The target is the putative regulatory protein BCG9842_B1272 from Bacillus cereus.

Target sequence: MAMRFLNIGYGNIVSAHRIIAIVSPESAPIKRTVQEAREHNALLDATYGRKTRAVIVMDDGHVVLSPIQPETIAHRLNNKEDLSEEG

Starting binder sequence: DEEEDEEEKEKKRDKMLAELIEVIKELRKLPNFDPNDKETKKLLKRLKKAIKILKKVGGVYINPNIEVETDDPGTKAVRAAVRYVLKELQ

This is the structural model for those sequences.
Amino acid sequence: MAMRFLNIGYGNIVSAHRIIAIVSPESAPIKRTVQEAREHNALLDATYGRKTRAVIVMDDGHVVLSPIQPETIAHRLNNKEDLSEEG
Amino acid sequence: DEEEDEEEKEKKRDKMLAELIEVIKELRKLPNFDPNDKETKKLLKRLKKAIKILKKVGGVYINPNIEVETDDPGTKAVRAAVRYVLKELQ
């Protein structure tokens, strides 16, 4: 079975099975989760200045900020549409 | 009314996400995944509660396609625990 990789923004690639949860950050309460991850050096910011559209919880407790919509990331996890950067 | 319910859901989501991350950190400390181990059972209860609530309140997608195999024992324990809980919640 081939390893699946996902582009979560600007060439930042993660293995699909390392993703535990994908969260929409438009809720204000998620900000506390992100802030705590930053304070513990467990935050990866893959937005590069764009709006954060997804917050990804990894299997090592790291939190990833992505400019890709949570629905798009979830779709890629389920449909094996990996590594495509074409819109 | 719907707005108040949504605000309450958002608060619960952030609280349970923080709990999920904390449980992940604790699970990583295990030498292996043993669902019959007393300490592992405590972490599984916390993990199950967090995932169940997160799936109920919405705005969170839990990856249903977790593969357990990895070179890191702590990560393996986390992946195994999440996969185990997801099967129980089916």

All structures and binding effects described here come from computation, and none has been measured.

## Step 1: Positions 14 and 17

Problem: What happens when the binder's first helix takes two swaps, D to L at position 14 and L to M at position 17?

Solution: The pair is predicted to be harmful, so the starting design remains the current lead. Binder D14 rests against target P29 and I30 and hydrogen-bonds to T33. Leucine cannot make that bond and keeps only P29. At position 17, methionine keeps target V23 but loses I30. These losses may outweigh new hydrogen bonds from binder N65 and E67 to target H17.

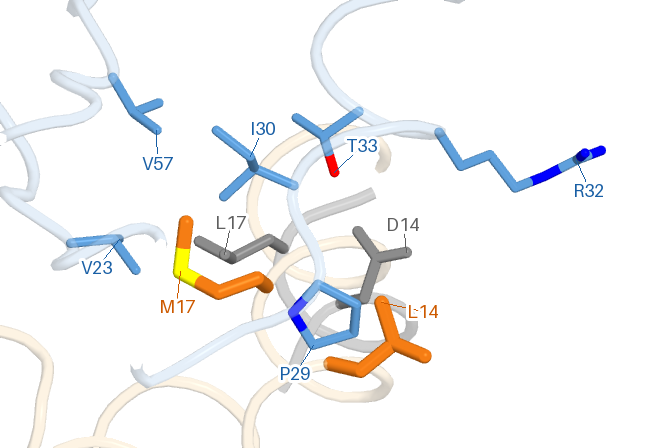
The swaps at binder positions 14 and 17 near target V23, P29, I30 and T33, with old side chains gray, new ones orange and target residues blue. Only one of the repeated predictions is pictured each time, with dashes for its possible hydrogen bonds; only those that persist from model to model count as bonds in the text.

## Step 2: Positions 20 and 64

Problem: How does the binder fare with L to E at position 20 and P to I at position 64?

Solution: It scores far below the current lead and is dropped. Helical L20 grazes target A21 and V57, and loop residue P64 grazes N78. The variant has no reliable placement. A charge beside nonpolar residues could be responsible, as could losing a loop-stiffening proline.

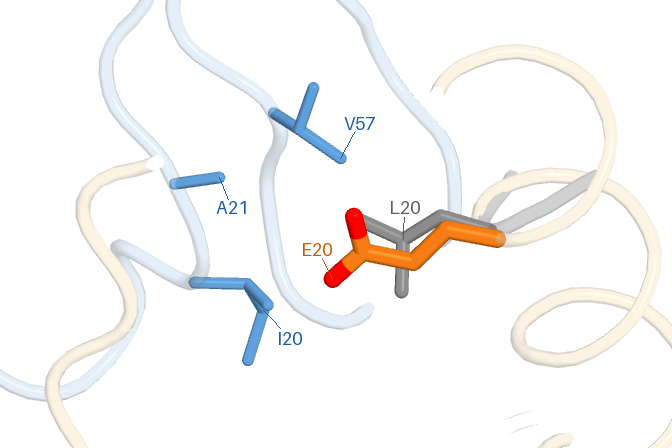
L to E at position 20, overlaid on the earlier pose, near target I20, A21 and V57.

## Step 3: Positions 14, 62 and 78

Problem: What follows from D to V at position 14, I to A at position 62 and V to H at position 78?

Solution: The combination is predicted to be very harmful and is discarded. Valine cannot supply the hydrogen bond to target T33, alanine shrinks a strand residue bordering target I20 and A21, and histidine adds polar bulk near target D59. With no trustworthy pose, the blame cannot be assigned.

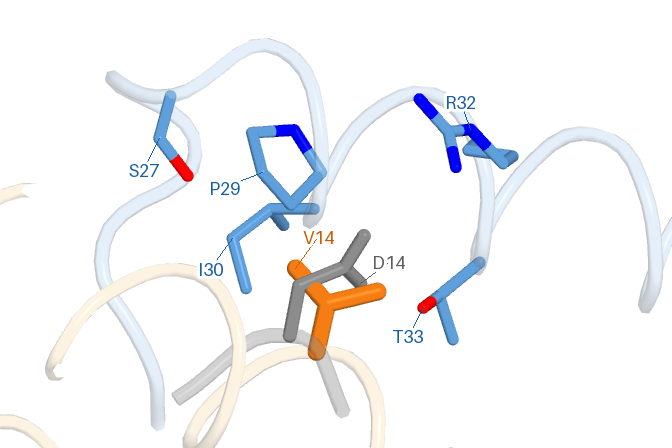
D to V at position 14, near target P29, I30 and T33.

## Step 4: Position 1

Problem: Does D to S at position 1, the binder's tip, matter?

Solution: The swap is predicted to be helpful, and this variant becomes the current lead. It removes a negative charge from an acidic stretch, but neither residue steadily touches the target, so contacts do not explain the gain.

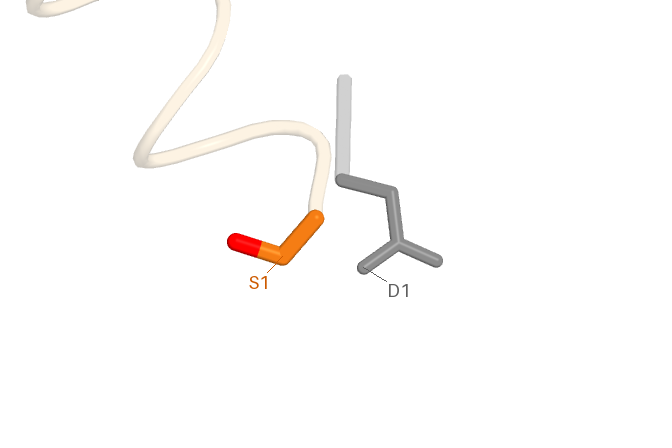
D to S at position 1, with no target residue close enough to draw.

## Step 5: Positions 20 and 75

Problem: What about L to F at position 20 together with T to A at position 75?

Solution: The design is superior by the score, and both swaps enter the current lead. Phenylalanine lies against target I20 and A21, which leucine only brushed. In the binder's third helix, the smaller alanine keeps target D59 and adds D60. The first helix gains contacts with target P29 and T33, though it loses I30 and the hydrogen bond from binder D14. A closer fit may explain the gain, but neither swap can be credited separately.

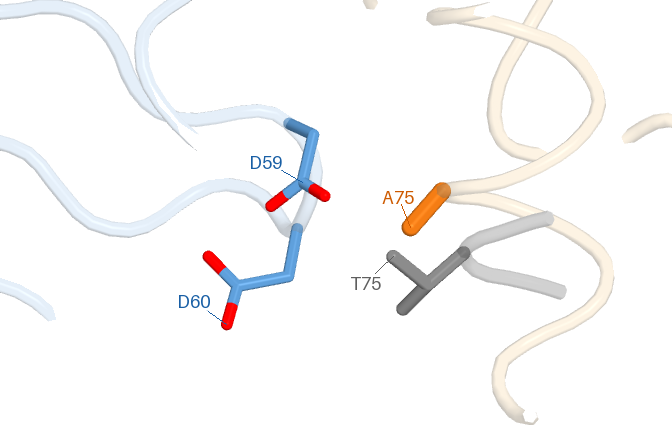
T to A at position 75, beside target D59 and D60.

## Step 6: Position 61

Problem: What does Y to T at position 61 do to the binder's strand?

Solution: The swap is predicted to be harmless but brings no gain, so it is not kept. Tyrosine covers target I22, A74 and L77 and hydrogen-bonds to N78. Threonine retains only the A74 contact and the backbone bond to I22, while binder G59 gains a backbone bond to target S24. Threonine suits strands, and backbone pairing may be enough here.

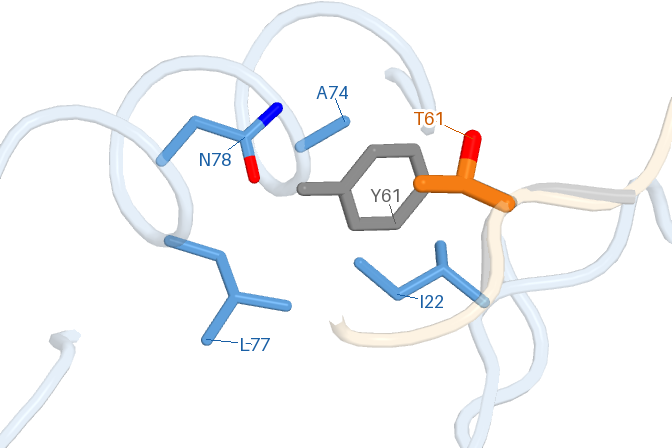
Y to T at position 61, near target I22, A74, L77 and N78.

## Step 7: Positions 17, 20 and 67

Problem: How do L to M at position 17, F to W at position 20 and E to D at position 67 work together?

Solution: They score below the current lead and are set aside. Methionine preserves contact with target V23 and P29, the loop aspartate still meets target H17, and the larger tryptophan additionally reaches V57. Binder I21 trades target T33 for P29. Nothing here clearly explains the decline.

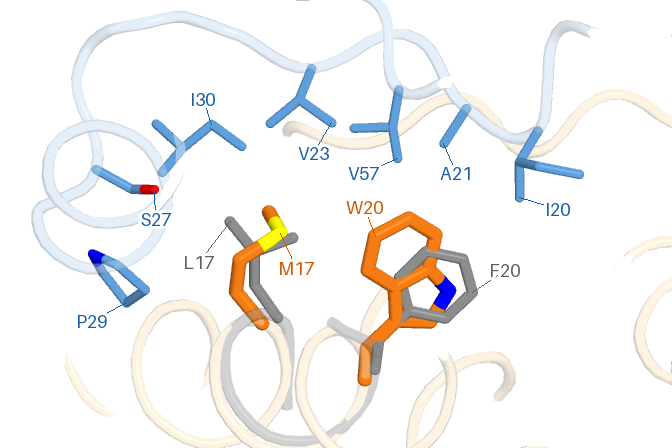
The swaps at positions 17 and 20, near target I20, A21, V23, P29 and V57.

## Step 8: Positions 21 and 66

Problem: What comes of I to L at position 21 and I to V at position 66?

Solution: The variant scores level with the current lead, which stays. Leucine, branched differently from isoleucine, exchanges target T33 for the nonpolar P29 and I30. Loop position 66 only skims the target either way.

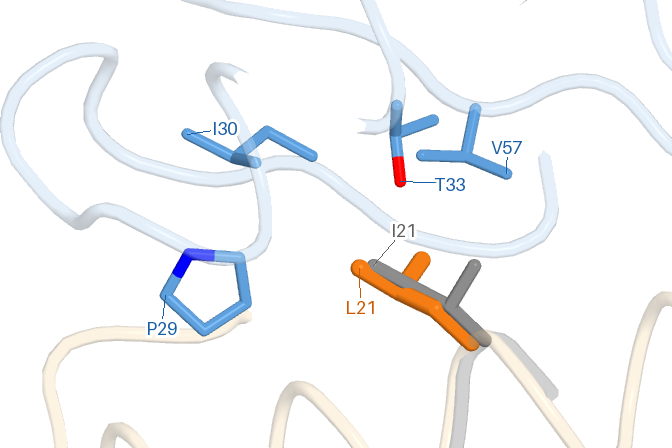
I to L at position 21, near target P29, I30 and T33.

## Step 9: Positions 17, 61 and 82

Problem: What is the effect of L to K at position 17, Y to N at position 61 and V to Y at position 82?

Solution: The result is far inferior by the score and is abandoned. No dependable pose emerges. Lysine brings charge where leucine met target V23 and P29, asparagine removes the ring covering target I22 and L77, and tyrosine adds bulk near target I20. Any of these could contribute.

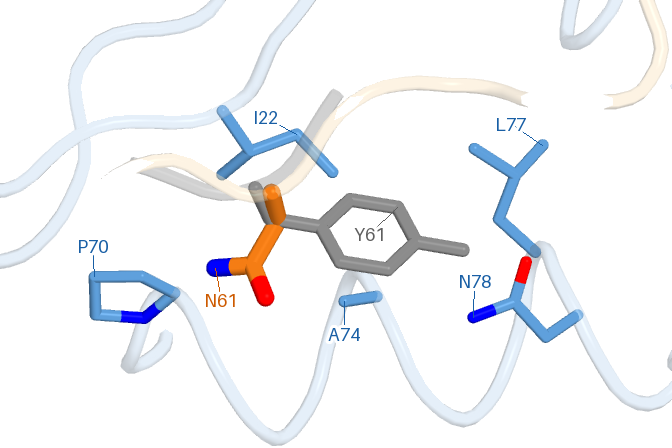
Y to N at position 61, near target I22, A74, L77 and N78.

## Step 10: Position 62

Problem: What does I to V at position 62 change?

Solution: The swap is predicted to be harmless, and the current lead is unchanged. Both residues favor strands and only graze target I20 and A21, so the missing carbon probably matters little.

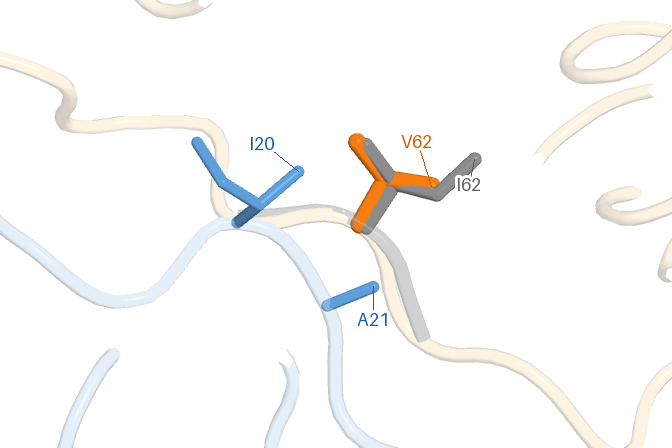
I to V at position 62, beside target I20 and A21.

## Step 11: Positions 18, 21 and 24

Problem: How does the first helix respond to A to D at position 18, I to L at position 21 and I to L at position 24?

Solution: The variant scores above the current lead and replaces it. Aspartate keeps alanine's contact with target P29 and adds a salt bridge to target R32. Binder L21 leaves target T33 for the nonpolar P29, I30 and V57, while L24 stays marginal. Since leucine at 21 brought no net gain in step 8, the salt bridge is an appealing explanation, though it is never tested alone.

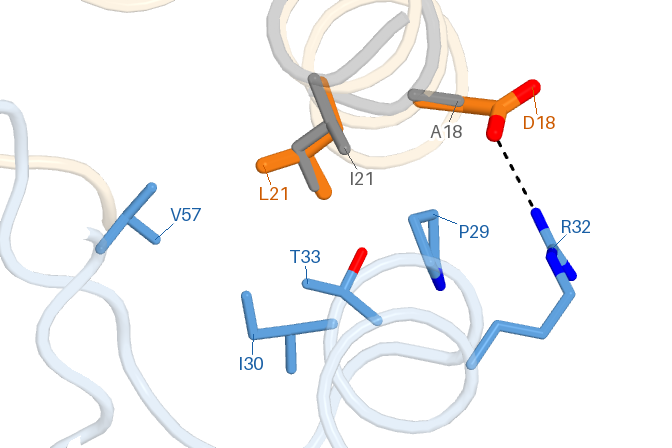
The swaps at positions 18 and 21, near target P29, I30, R32 and V57.

## Step 12: Positions 61, 66 and 69

Problem: What happens with Y to T at position 61, I to V at position 66 and E to S at position 69?

Solution: The set is predicted to be very harmful and is not adopted. Threonine keeps target I22 and A74 but gives up L77 and the hydrogen bond to N78. Loop position 66 remains peripheral, and 69 has no steady contact. The first two swaps were tolerated separately in an earlier lead, so these contacts do not account for so large a drop.

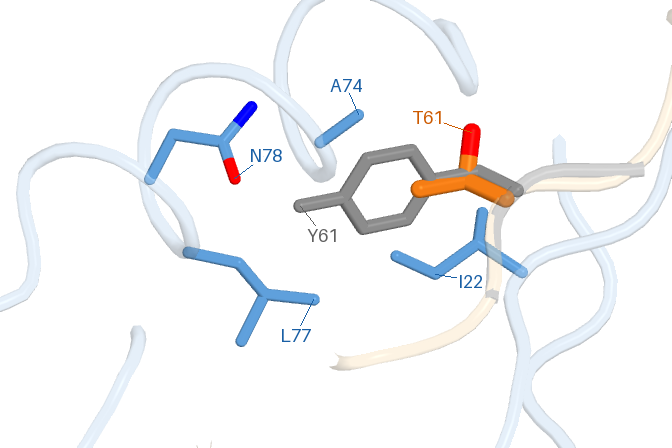
Y to T at position 61, with target I22, A74, L77 and N78.

## Step 13: Position 21

Problem: What does L to P at position 21 do?

Solution: It scores far below the current lead and is rejected. Leucine sits against target P29, I30 and V57, whereas the proline variant cannot be placed with confidence. Proline lacks the backbone NH that a helix uses, so it probably distorts this binding helix as well as removing leucine's reach.

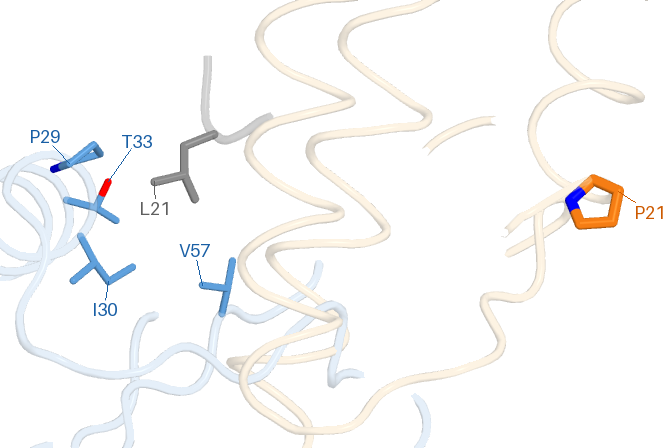
L to P at position 21, overlaid on the earlier pose, near target P29, I30 and V57.

## Step 14: Position 65

Problem: How does N to L at position 65 affect the binder's loop?

Solution: The score is essentially unchanged, and the current lead stands. Asparagine only brushes target L77 and N78. The leucine variant has a backbone hydrogen bond to target H17, suggesting little dependence on this side chain.

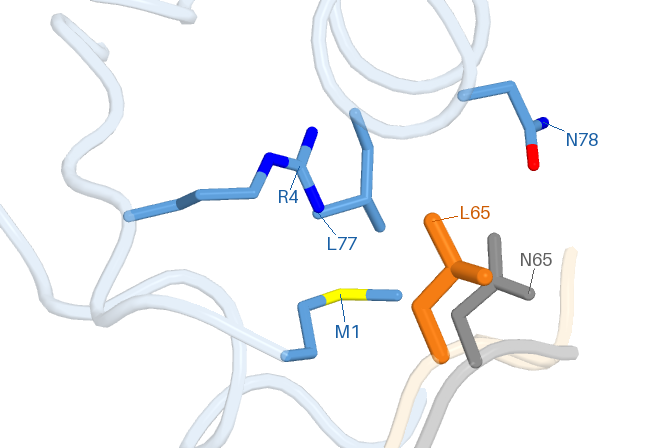
N to L at position 65, near target M1, R4, L77 and N78.

## Step 15: Position 20

Problem: What follows from F to L at position 20, restoring the original residue?

Solution: The swap is predicted to be harmless, though without benefit, so phenylalanine stays. Its contact with target A21 disappears, while binder L21 picks up target T33. The ring seems dispensable in this lead.

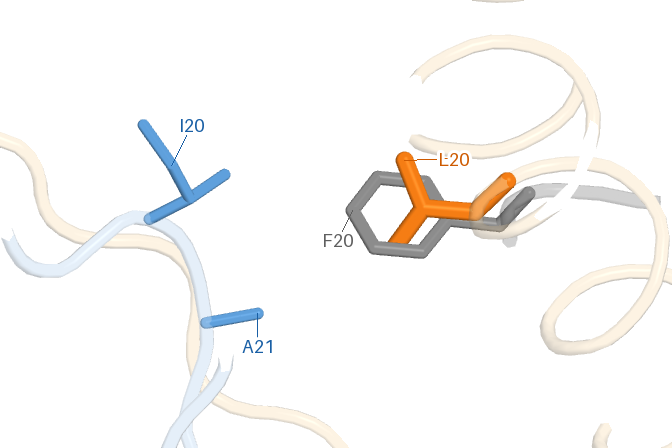
F to L at position 20, beside target I20 and A21.

## Step 16: Positions 67 and 78

Problem: What is the result of E to L at position 67 and V to K at position 78?

Solution: The pair is inferior by the score and is left behind. Leucine keeps target H17 but loses M1. Lysine gives up valine's contact with target I20 for a hydrogen bond to the backbone of target D59. Contacts elsewhere with target V57, D60 and G61 also vanish, so the long, charged side chain may disturb the fit.

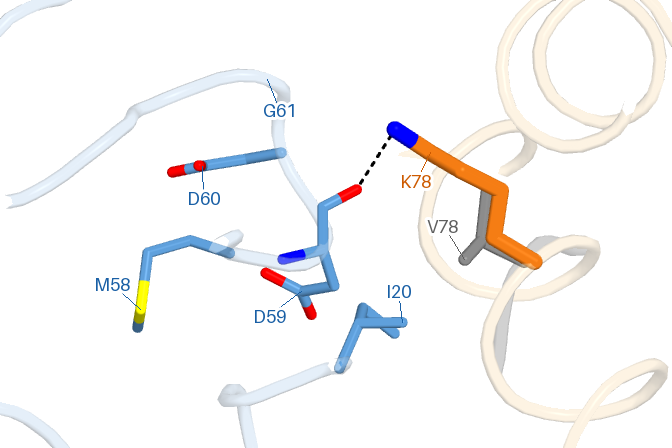
V to K at position 78, near target I20, D59 and D60.

## Step 17: Position 42

Problem: Does K to R at position 42, in the binder's second helix, make a difference?

Solution: The swap is predicted to be neutral and is not retained. Both residues are positive, and neither steadily contacts the target.

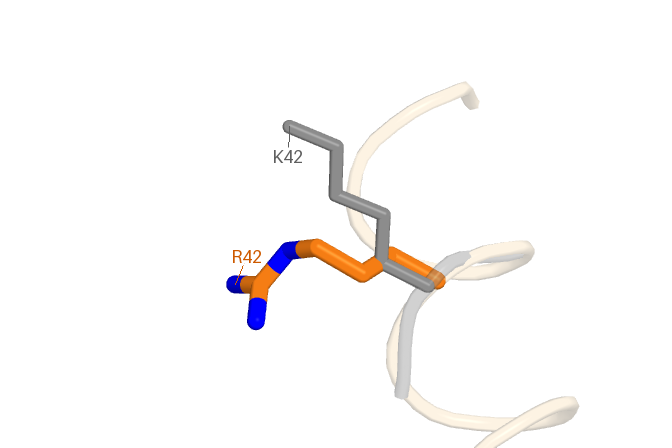
K to R at position 42, with no target residue within drawing range.

## The final design

The best design is the lead from step 11, which scores far above the start and has a confidently predicted interface. It carries S1, D18, F20, L21, L24 and A75.

Final binder sequence: SEEEDEEEKEKKRDKMLDEFLEVLKELRKLPNFDPNDKETKKLLKRLKKAIKILKKVGGVYINPNIEVETDDPGAKAVRAAVRYVLKELQ

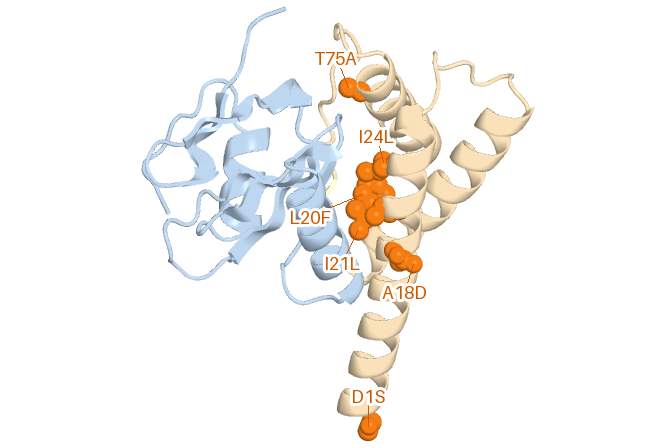
The final complex, with the target pale blue, the binder pale orange and the changed side chains as orange spheres.

## What the target wants

The predictions favor a first helix with leucines at binder positions 17 and 21, covering target V23, P29, I30 and V57. Beside them, binder D18 and K25 form salt bridges with target R32 and E36. Position 20 accepts phenylalanine or leucine.

Binder Y61 and N63 pair through their backbones with target I22 and I20. Tyrosine is the safer choice at 61, since threonine is tolerated in only one setting. In the third helix, the predictions favor small, nonpolar A75 and V78 against target D59, D60 and I20, with binder R79 bridging to D59.

The clearest thing to avoid is proline at 21. Methionine at 17, charged residues at 17, 20 or 78, and nonpolar replacements for D14 also appear only in lower-scoring designs, though always alongside other swaps.